Biochemist: Let's start with the surface the binder covers. The target is a YbaB/EbfC family nucleoid-associated protein from Asanoa, a family known for binding DNA. The binder lies against a mostly nonpolar face, built from helices rich in alanine, valine and leucine, with a strand and a short loop alongside. These are the two sequences.
Target: MHDFIERFLETSEQHYRSDVGPERLRAAAVEFQAGLQELMNRTVTATDASGYVEATVSLGGKLVRTYVSPHALRDLTAVDLAAVCVEAIAAARASAAETFQASVGDFPSRFADLDPADLIRRSKV
Starting binder: MSERERARRILERALRRVRDRDSELYRAIERMIRSIDEGRPLSVGPFTFPPEQPKRVLVLAELIERAVDEGITLEDIYITLIYLEEALRAA

Computed backbone of the complex, before any changes:
Amino acid sequence: MHDFIERFLETSEQHYRSDVGPERLRAAAVEFQAGLQELMNRTVTATDASGYVEATVSLGGKLVRTYVSPHALRDLTAVDLAAVCVEAIAAARASAAETFQASVGDFPSRFADLDPADLIRRSKV
Amino acid sequence: MSERERARRILERALRRVRDRDSELYRAIERMIRSIDEGRPLSVGPFTFPPEQPKRVLVLAELIERAVDEGITLEDIYITLIYLEEALRAA
Repeated sequence: MHDFIERFLETSEQHYRSDVGPERLRAAAVEFQAGLQELMNRTVTATDASGYVEATVSLGGKLVRTYVSPHALRDLTAVDLAAVCVEAIAAARASAAETFQASVGDFPSRFADLDPADLIRRSKV
Repeated sequence: MSERERARRILERALRRVRDRDSELYRAIERMIRSIDEGRPLSVGPFTFPPEQPKRVLVLAELIERAVDEGITLEDIYITLIYLEEALRAA
């Protein structure tokens, strides 16, 4: 679990016990949002099964770029080229979801009323 | 059958399967079909494809058909097209 997550959990516990005031909790929430946004901006990369197309996506699932091999342009029909593009994007998004889950650990279940889409919205400002 | 005619048929098939006729995707497909029928350059978001590049139009049509059912967005298609053009220039 990342440092910014642990720090937020610690400050939240301290606030619950009345060891810190709401200003400290507000500052910790700001740091948590910044850390979550930085995590969501990290990228992963995957390819189609044959390696013709490489897709790079953020951990939030946004497609950042693709790379298409010149071999794909010579070797593939339009149908097959479209298929390997979609395959690469899907593989990259699956890898991003796995990496995000590994990075946050059990944080979502410990705050069961949190919504991953809501966390992403809160990181936009 | 030419690549432009094949692309048109793919786009028309995709259009019939789009459930939300008020969607950006539906309107984008309609515009693409009209551009093909009128022999005009095809505009896809910020990009314009002249009529002499029919393979790119065919790849676009195939991507859009997959997007209708598979959760690929118009933004995903635009980003893919940017980098497909880069690969063509590098070749």

Structural biologist: On the target, the helices supply L73, A78, V79, L81, A82, A83, C85, V86, I89 and R93, the strands V64 to V68, and the loop K62 and L63. The binder meets them with its third and fourth helices and the loop between. One caution: a structure prediction model supplies the poses and the verdicts on binding alike, and no experiment has confirmed any of them.

Biochemist: The first variant is R66F/I79D. On the binder, R66 lies along target A82, A83 and V86, while I79 packs against target L63 and R65. In which direction is binding predicted to move?

Structural biologist: Downward, and by a lot. The model no longer settles on a reliable pose, so there are no new contacts to read. A likely factor is the aspartate, which puts a charge where a nonpolar side chain met L63, but the pair can't be separated. The starting design remains the current lead.

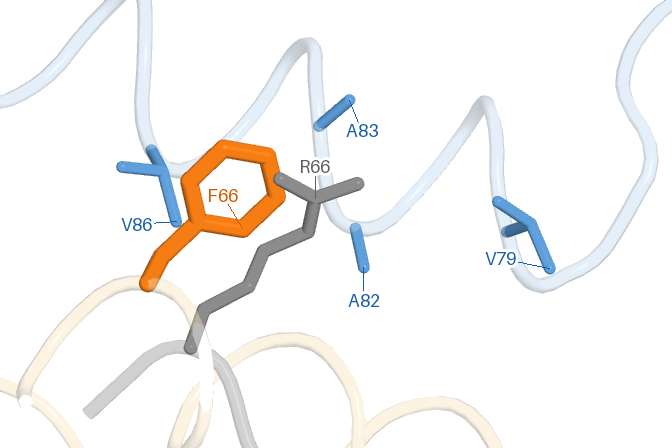
Binder mutation R66F with target residues V79, A82, A83 and V86; the old side chain is gray, the new one orange and the target blue. Only one of the repeated predictions is pictured each time, with dashes for its possible hydrogen bonds; a bond that most other predictions lack is treated as absent in the text.

Biochemist: Next is E62R/D76S. Binder E62 rests on target A78 and V79. Binder D76 touches L63 and forms a salt bridge with target R93. Does this pair raise, lower or preserve predicted binding?

Structural biologist: It lowers it, again by a wide margin, and the placement is too uncertain to interpret. Serine has no charge to offer R93, so the lost salt bridge probably contributes. The effect of E62R can't be judged separately. The lead is unchanged.

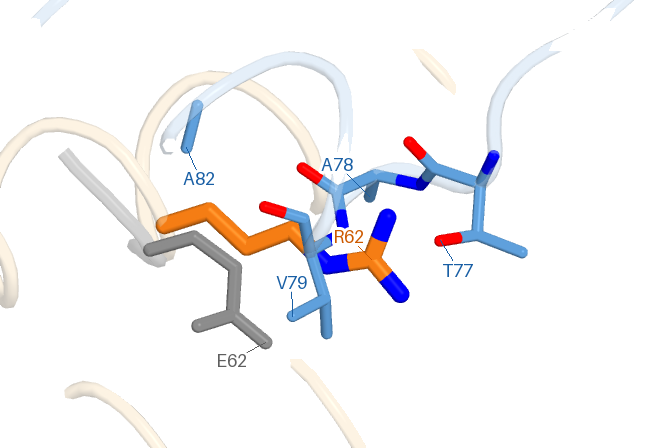
Binder mutation E62R, laid onto the earlier design's pose, with target residues T77, A78, V79 and A82.

Biochemist: Then L63Y/Y83F. Binder L63 packs on target A82, and binder Y83 covers target R65 and T66. Would you expect this to push affinity up or down?

Structural biologist: Down, and far down, in the model's view. No dependable interface comes back. Tyrosine is bulkier and more polar than leucine, which may suit the spot beside A82 poorly, while Y83F removes only a hydroxyl. Which change matters more stays open, and the starting design still leads.

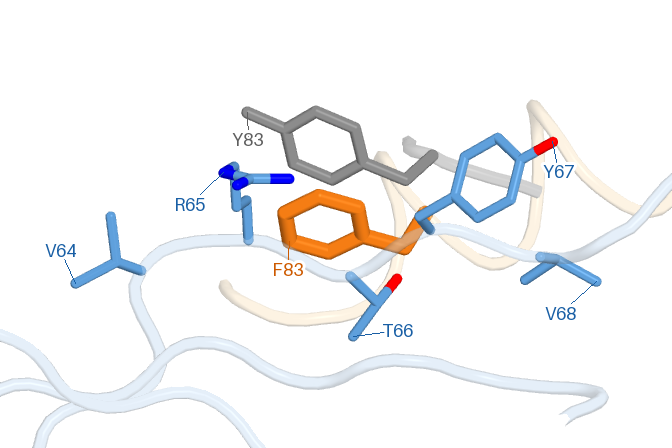
Binder mutation Y83F, laid onto the earlier design's pose, with target residues V64, R65, T66, Y67 and V68.

Biochemist: Now E70D/I72F. Binder E70 only grazes target V86; I72, in the loop, packs on V86 and I89. Is this variant predicted to bind less well than the current lead?

Structural biologist: Yes, less well, though the drop is smaller than the previous ones. The pose is unreliable here too. Phenylalanine is nonpolar like isoleucine but larger, so size may be the difficulty at 72. That is a guess, since E70D changes alongside it. The lead stays put.

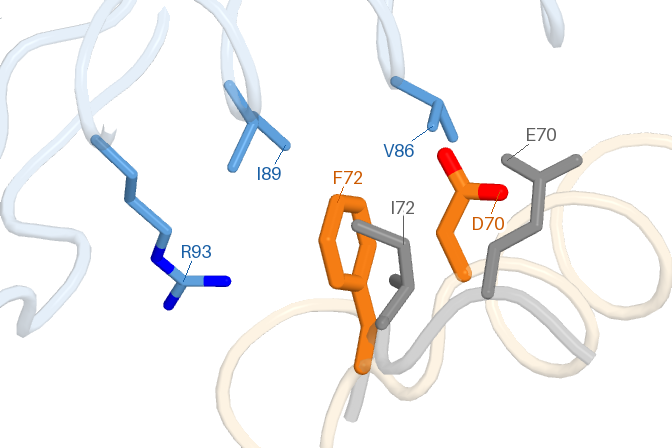
Binder mutations I72F and E70D with target residues V86, I89 and R93.

Biochemist: The next variant, L58A/I72A, trims two nonpolar side chains. Binder L58 sits on target A78, and I72 on V86 and I89. Better, worse or a tie?

Structural biologist: Worse, by a large predicted margin, with no trustworthy arrangement left to examine. Both alanines offer less nonpolar surface to a nonpolar part of the target, which plausibly weakens the hold. The two losses can't be weighed against each other. The lead is as before.

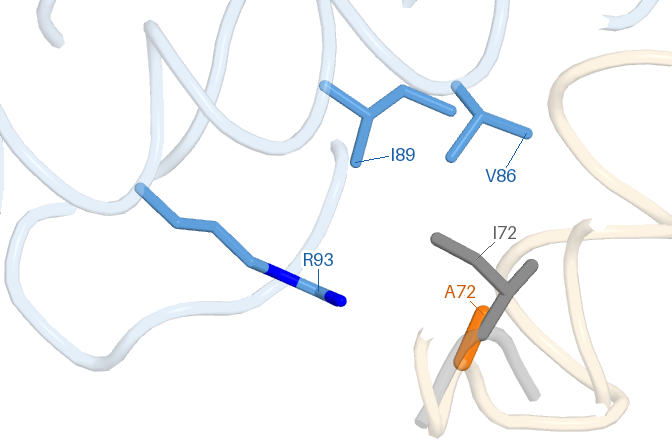
Binder mutation I72A with target residues V86, I89 and R93.

Biochemist: T80G/L88I is next, both on the binder's fourth helix. T80 packs on target C85 and L88 on target L73. Which way does predicted binding go?

Structural biologist: Downward, strongly, and the model can't place the complex with confidence. Glycine has no side chain to meet C85 and tends to loosen helices, so it is a reasonable suspect. L88I swaps one nonpolar side chain for another of the same size, but this variant alone doesn't clear it. The starting design is still the lead.

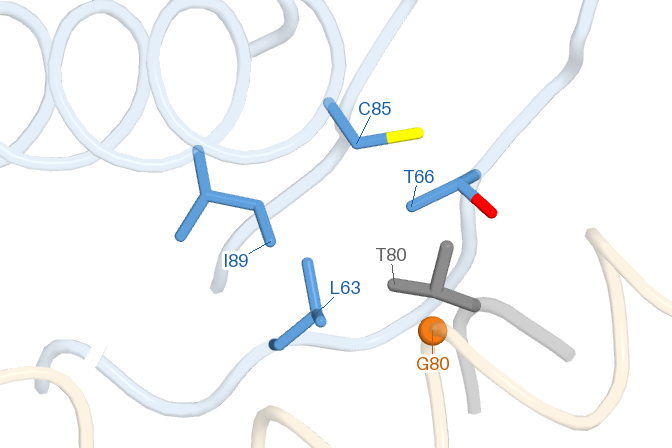
Binder mutation T80G with target residues L63, T66, C85 and I89.

Biochemist: L88I returns in R66Q/L88I. R66 still lies along target A82, A83 and V86, and L88 on L73. Does the pair raise, lower or preserve binding?

Structural biologist: It raises it, by prediction, so Q66 and I88 are carried forward. Q66 keeps all three of the arginine's contacts and adds a side-chain hydrogen bond to the backbone of target V79, while I88 stays on L73. Elsewhere, the backbone of binder G71 now hydrogen-bonds to target R93, and L84 reaches L81. A neutral polar side chain that can hydrogen-bond may suit position 66, but the credit belongs to the pair.

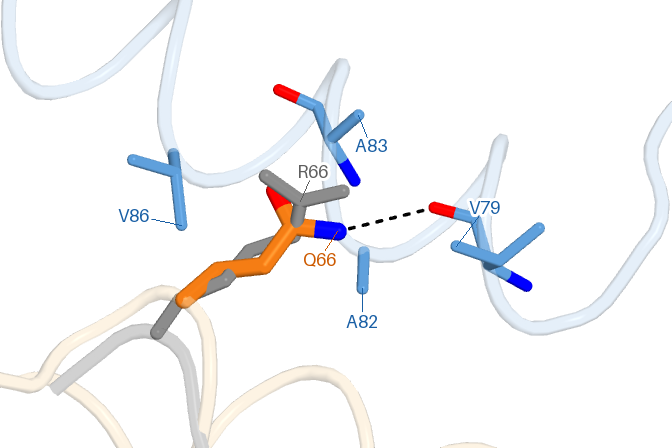
Binder mutation R66Q with target residues V79, A82, A83 and V86.

Biochemist: From that lead, take Q66L/Y83D. Q66 has the hydrogen bond to V79's backbone and its packing on A82, A83 and V86; Y83 still covers R65 and T66. Is affinity pushed up or down?

Structural biologist: Down, heavily, as modelled, and the interface can't be resolved. Leucine can't make a side-chain hydrogen bond, and aspartate gives up the aromatic ring at 83. Either loss could hurt, and nothing here ranks them. The lead keeps Q66 and Y83.

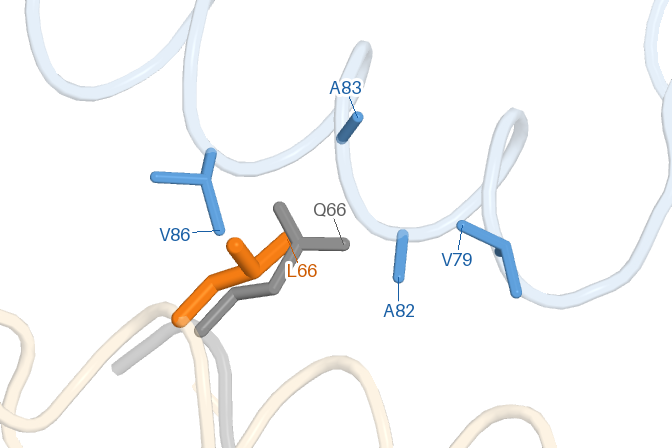
Binder mutation Q66L with target residues V79, A82, A83 and V86.

Biochemist: Consider E12L/I88W. Binder E12, on the first helix, has no lasting contact with the target. I88 packs on target L73. Does the variant bind less well than the current lead?

Structural biologist: No, it is predicted to bind better, and L12 and W88 join the lead. L12 still touches nothing on the target. W88 stays on L73, and neighboring A87 now packs on V68 and L73, although L63 loses its packing on A82. The tryptophan's larger nonpolar surface may help, but E12L can't be excluded as a contributor.

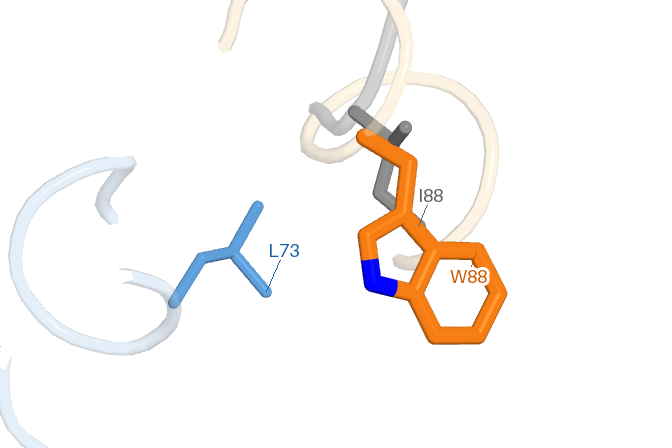
Binder mutation I88W with target residue L73.

Biochemist: E62D/L63I makes two conservative changes on helix three. E62 packs on target A78 and V79, and L63 now makes only slight contact with A82, C85 and V86. Better, worse or a tie?

Structural biologist: A tie, as computed, so the lead doesn't change. D62 holds on to A78 and V79 and gains a side-chain hydrogen bond to V79's backbone. I63 packs on A82. Those additions bring no predicted advantage, and the contacts don't say why.

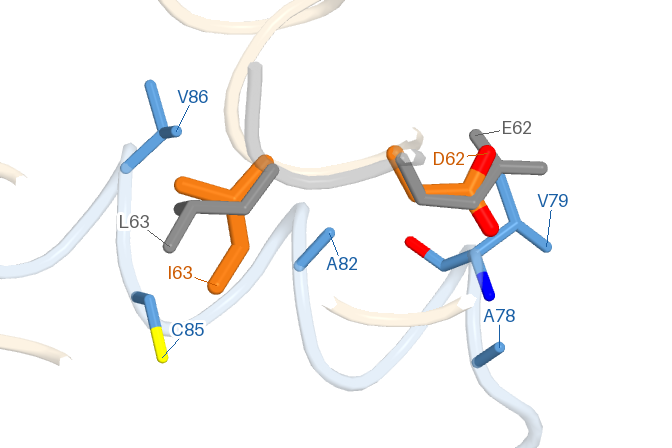
Binder mutations E62D and L63I with target residues A78, V79, A82, C85 and V86.

Biochemist: V59W/T80Q enlarges two side chains. V59 packs on target A78 and L81, and T80 on C85. What direction do you see?

Structural biologist: Downward, by a large predicted amount, and no firm pose survives. Both replacements are much bulkier than what they replace, so crowding is a fair inference, though it can't be pinned to one position. The lead retains V59 and T80.

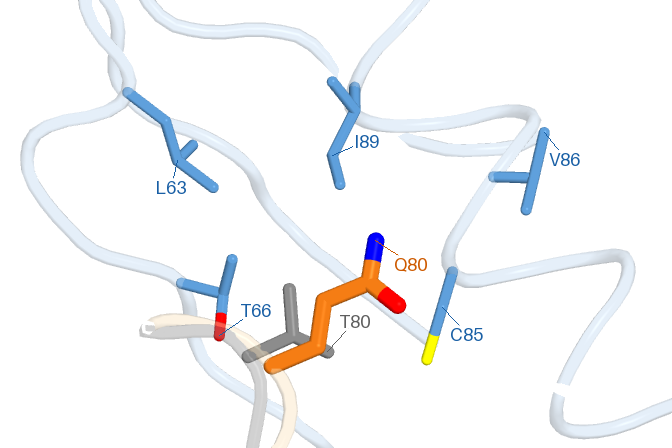
Binder mutation T80Q, laid onto the earlier design's pose, with target residues L63, T66, C85, V86 and I89.

Biochemist: With I72M/I82R we return to the loop. I72 packs on target V86 and I89, while I82, on helix four, has no stable contact with the target. Does this raise, lower or preserve binding?

Structural biologist: It raises it, in the model's estimate, and the lead takes on M72 and R82. The contacts don't explain the gain: M72 keeps V86 but not I89, R82 still doesn't engage the target, and D76 no longer packs on L63. All I can say is that methionine remains nonpolar at 72 and that the two changes work as a pair.

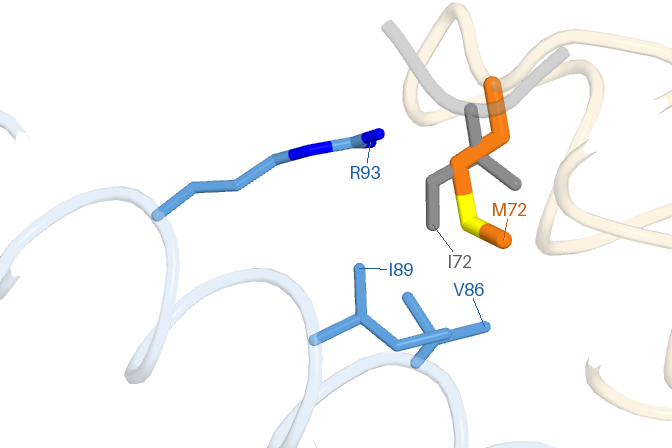
Binder mutation I72M with target residues V86, I89 and R93.

Biochemist: Next, D76Q/Y83Q. D76 holds its salt bridge with target R93, and Y83 packs on R65 and T66. Up or down for affinity?

Structural biologist: Down, and sharply, by prediction. This time there are contacts to read. Q76 packs on L63 but has no salt bridge with R93. Q83 touches T66, Y67 and V68 but leaves R65. Glutamine brings neither the negative charge nor the aromatic ring, which probably matters more than the contacts gained. The lead stands.

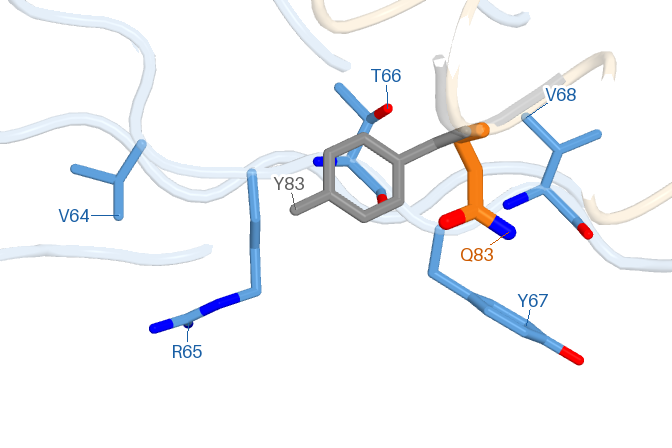
Binder mutation Y83Q with target residues V64, R65, T66, Y67 and V68.

Biochemist: S35A/K55R involves two residues without steady target contacts in the lead, although K55 hydrogen-bonded to L73's backbone in the starting design. Does the variant bind less well than the lead?

Structural biologist: No, just as well, according to the model. A35 remains away from the target. R55 hydrogen-bonds through its side chain to the backbone of L76 and packs on T77 and A78, yet this produces no predicted gain. Perhaps a long, flexible side chain gains little by being held there. The lead is kept.

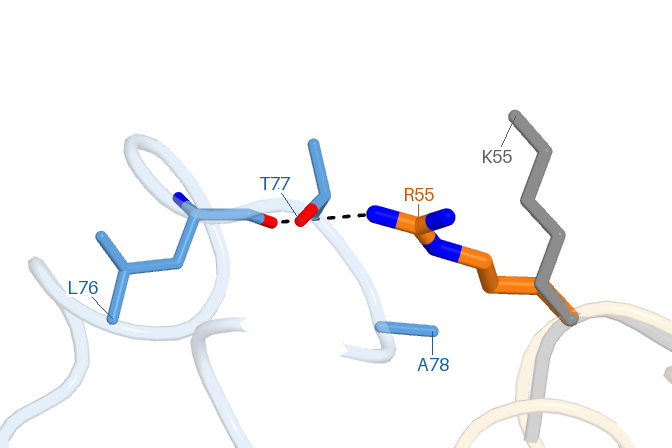
Binder mutation K55R with target residues L76, T77 and A78.

Biochemist: K55R appears again in K55R/V57I. Neither K55 nor V57 has a steady contact in the lead. Better, worse or a tie?

Structural biologist: A tie once more, as predicted. R55 makes the same contacts with L76, T77 and A78, and I57 makes none. With two different partners, then, the arginine's added contacts bring no visible benefit. The lead is unchanged.

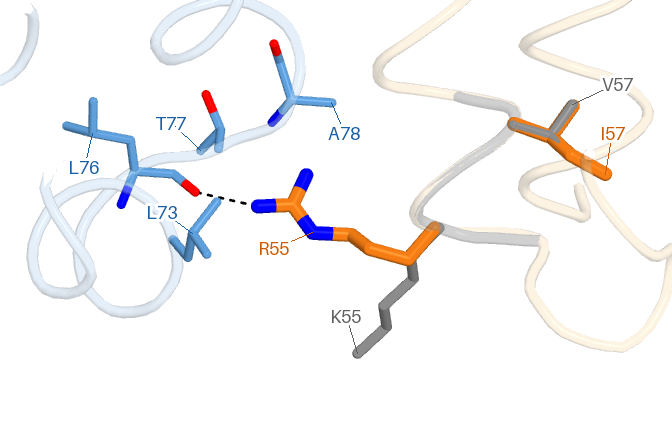
Binder mutations K55R and V57I with target residues L73, L76, T77 and A78.

Biochemist: R6E/E70R reverses two charges. R6 is clear of the target, and E70 packs on target V86. Which direction?

Structural biologist: No directional change is predicted. E6 stays clear, R70 still packs on V86, and Q66 picks up V86 as well. Since V86 is nonpolar, the sign of the charge beside it may matter little. The lead remains.

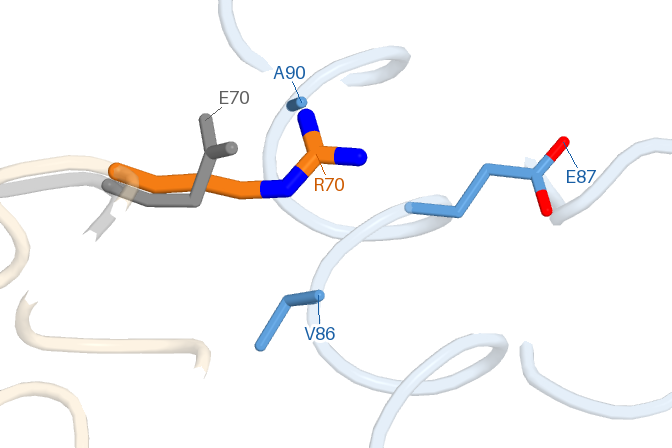
Binder mutation E70R with target residues V86, E87 and A90.

Biochemist: Then E70S/E75G. E70 packs on V86, and E75 has only a glancing contact with target K62. Does this raise, lower or preserve binding?

Structural biologist: It preserves it, by the model's reckoning. S70 has only a light touch on V86, and G75 has no steady contact. Both glutamates seem to contribute little at the interface, so losing them together costs nothing visible. The lead is retained.

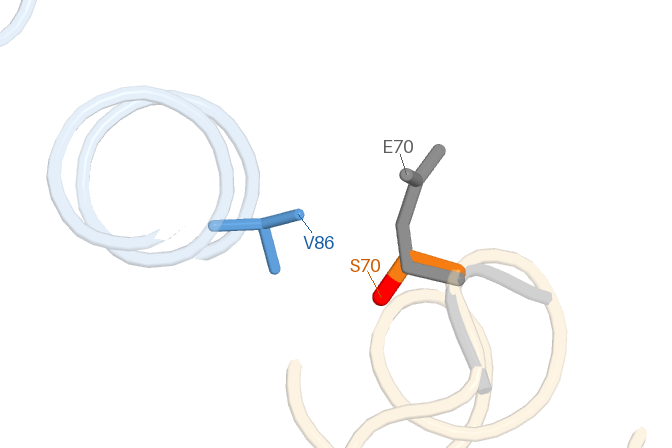
Binder mutation E70S with target residue V86.

Biochemist: So which design finishes as the overall best?

Structural biologist: The one carrying E12L, R66Q, I72M, I82R and L88W, predicted to bind far better than the starting design. In its modelled complex, Q66 hydrogen-bonds to the backbones of both V79 and A83, D76 keeps its salt bridge with R93, and W88 packs on L73.
Final binder: MSERERARRILLRALRRVRDRDSELYRAIERMIRSIDEGRPLSVGPFTFPPEQPKRVLVLAELIEQAVDEGMTLEDIYITLRYLEEAWRAA

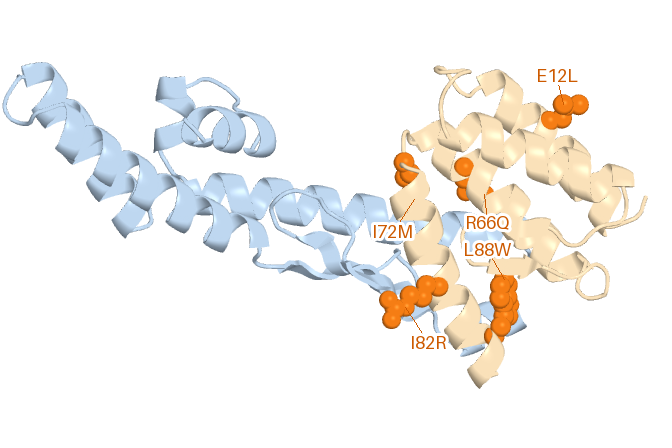
The whole final complex, with the target pale blue, the binder pale orange, and the side chains that differ from the start as orange spheres.

Biochemist: What, then, does this target want from a binder?

Structural biologist: The predictions favor a nonpolar core with a few well-placed polar groups. On helix three, L58 and V59 face A78, and V59 also meets L81. Shortening the first or enlarging the second appears only in losing pairs. At 66, glutamine is favored; phenylalanine and leucine both fail, though each has a disruptive partner.

Biochemist: And the loop and helix four?

Structural biologist: Position 72 wants a flexible, nonpolar side chain such as methionine against V86; alanine and phenylalanine both sit in losing pairs. D76 should keep its negative charge for R93, since serine and glutamine each accompany a large loss. I79 should stay nonpolar near L63, and T80 modest in size beside C85. Y83 looks worth keeping over R65 and T66, because phenylalanine, aspartate and glutamine all coincide with large losses. L84 and A87 supply nonpolar contacts around V68, but they are never varied. At 88, a broad nonpolar side chain such as tryptophan suits L73.

Biochemist: Where is there freedom?

Structural biologist: At 55, where arginine ties with lysine, and at 70, where arginine and serine tie with glutamate. Positions 62 and 63 accept close relatives, but arginine at 62 and tyrosine at 63 belong to losing pairs. The things to avoid are charge in the nonpolar patch, bulk beside the small helix residues, and loss of the partner for R93. Nearly all of this comes from paired mutations, so single changes would be the natural next test.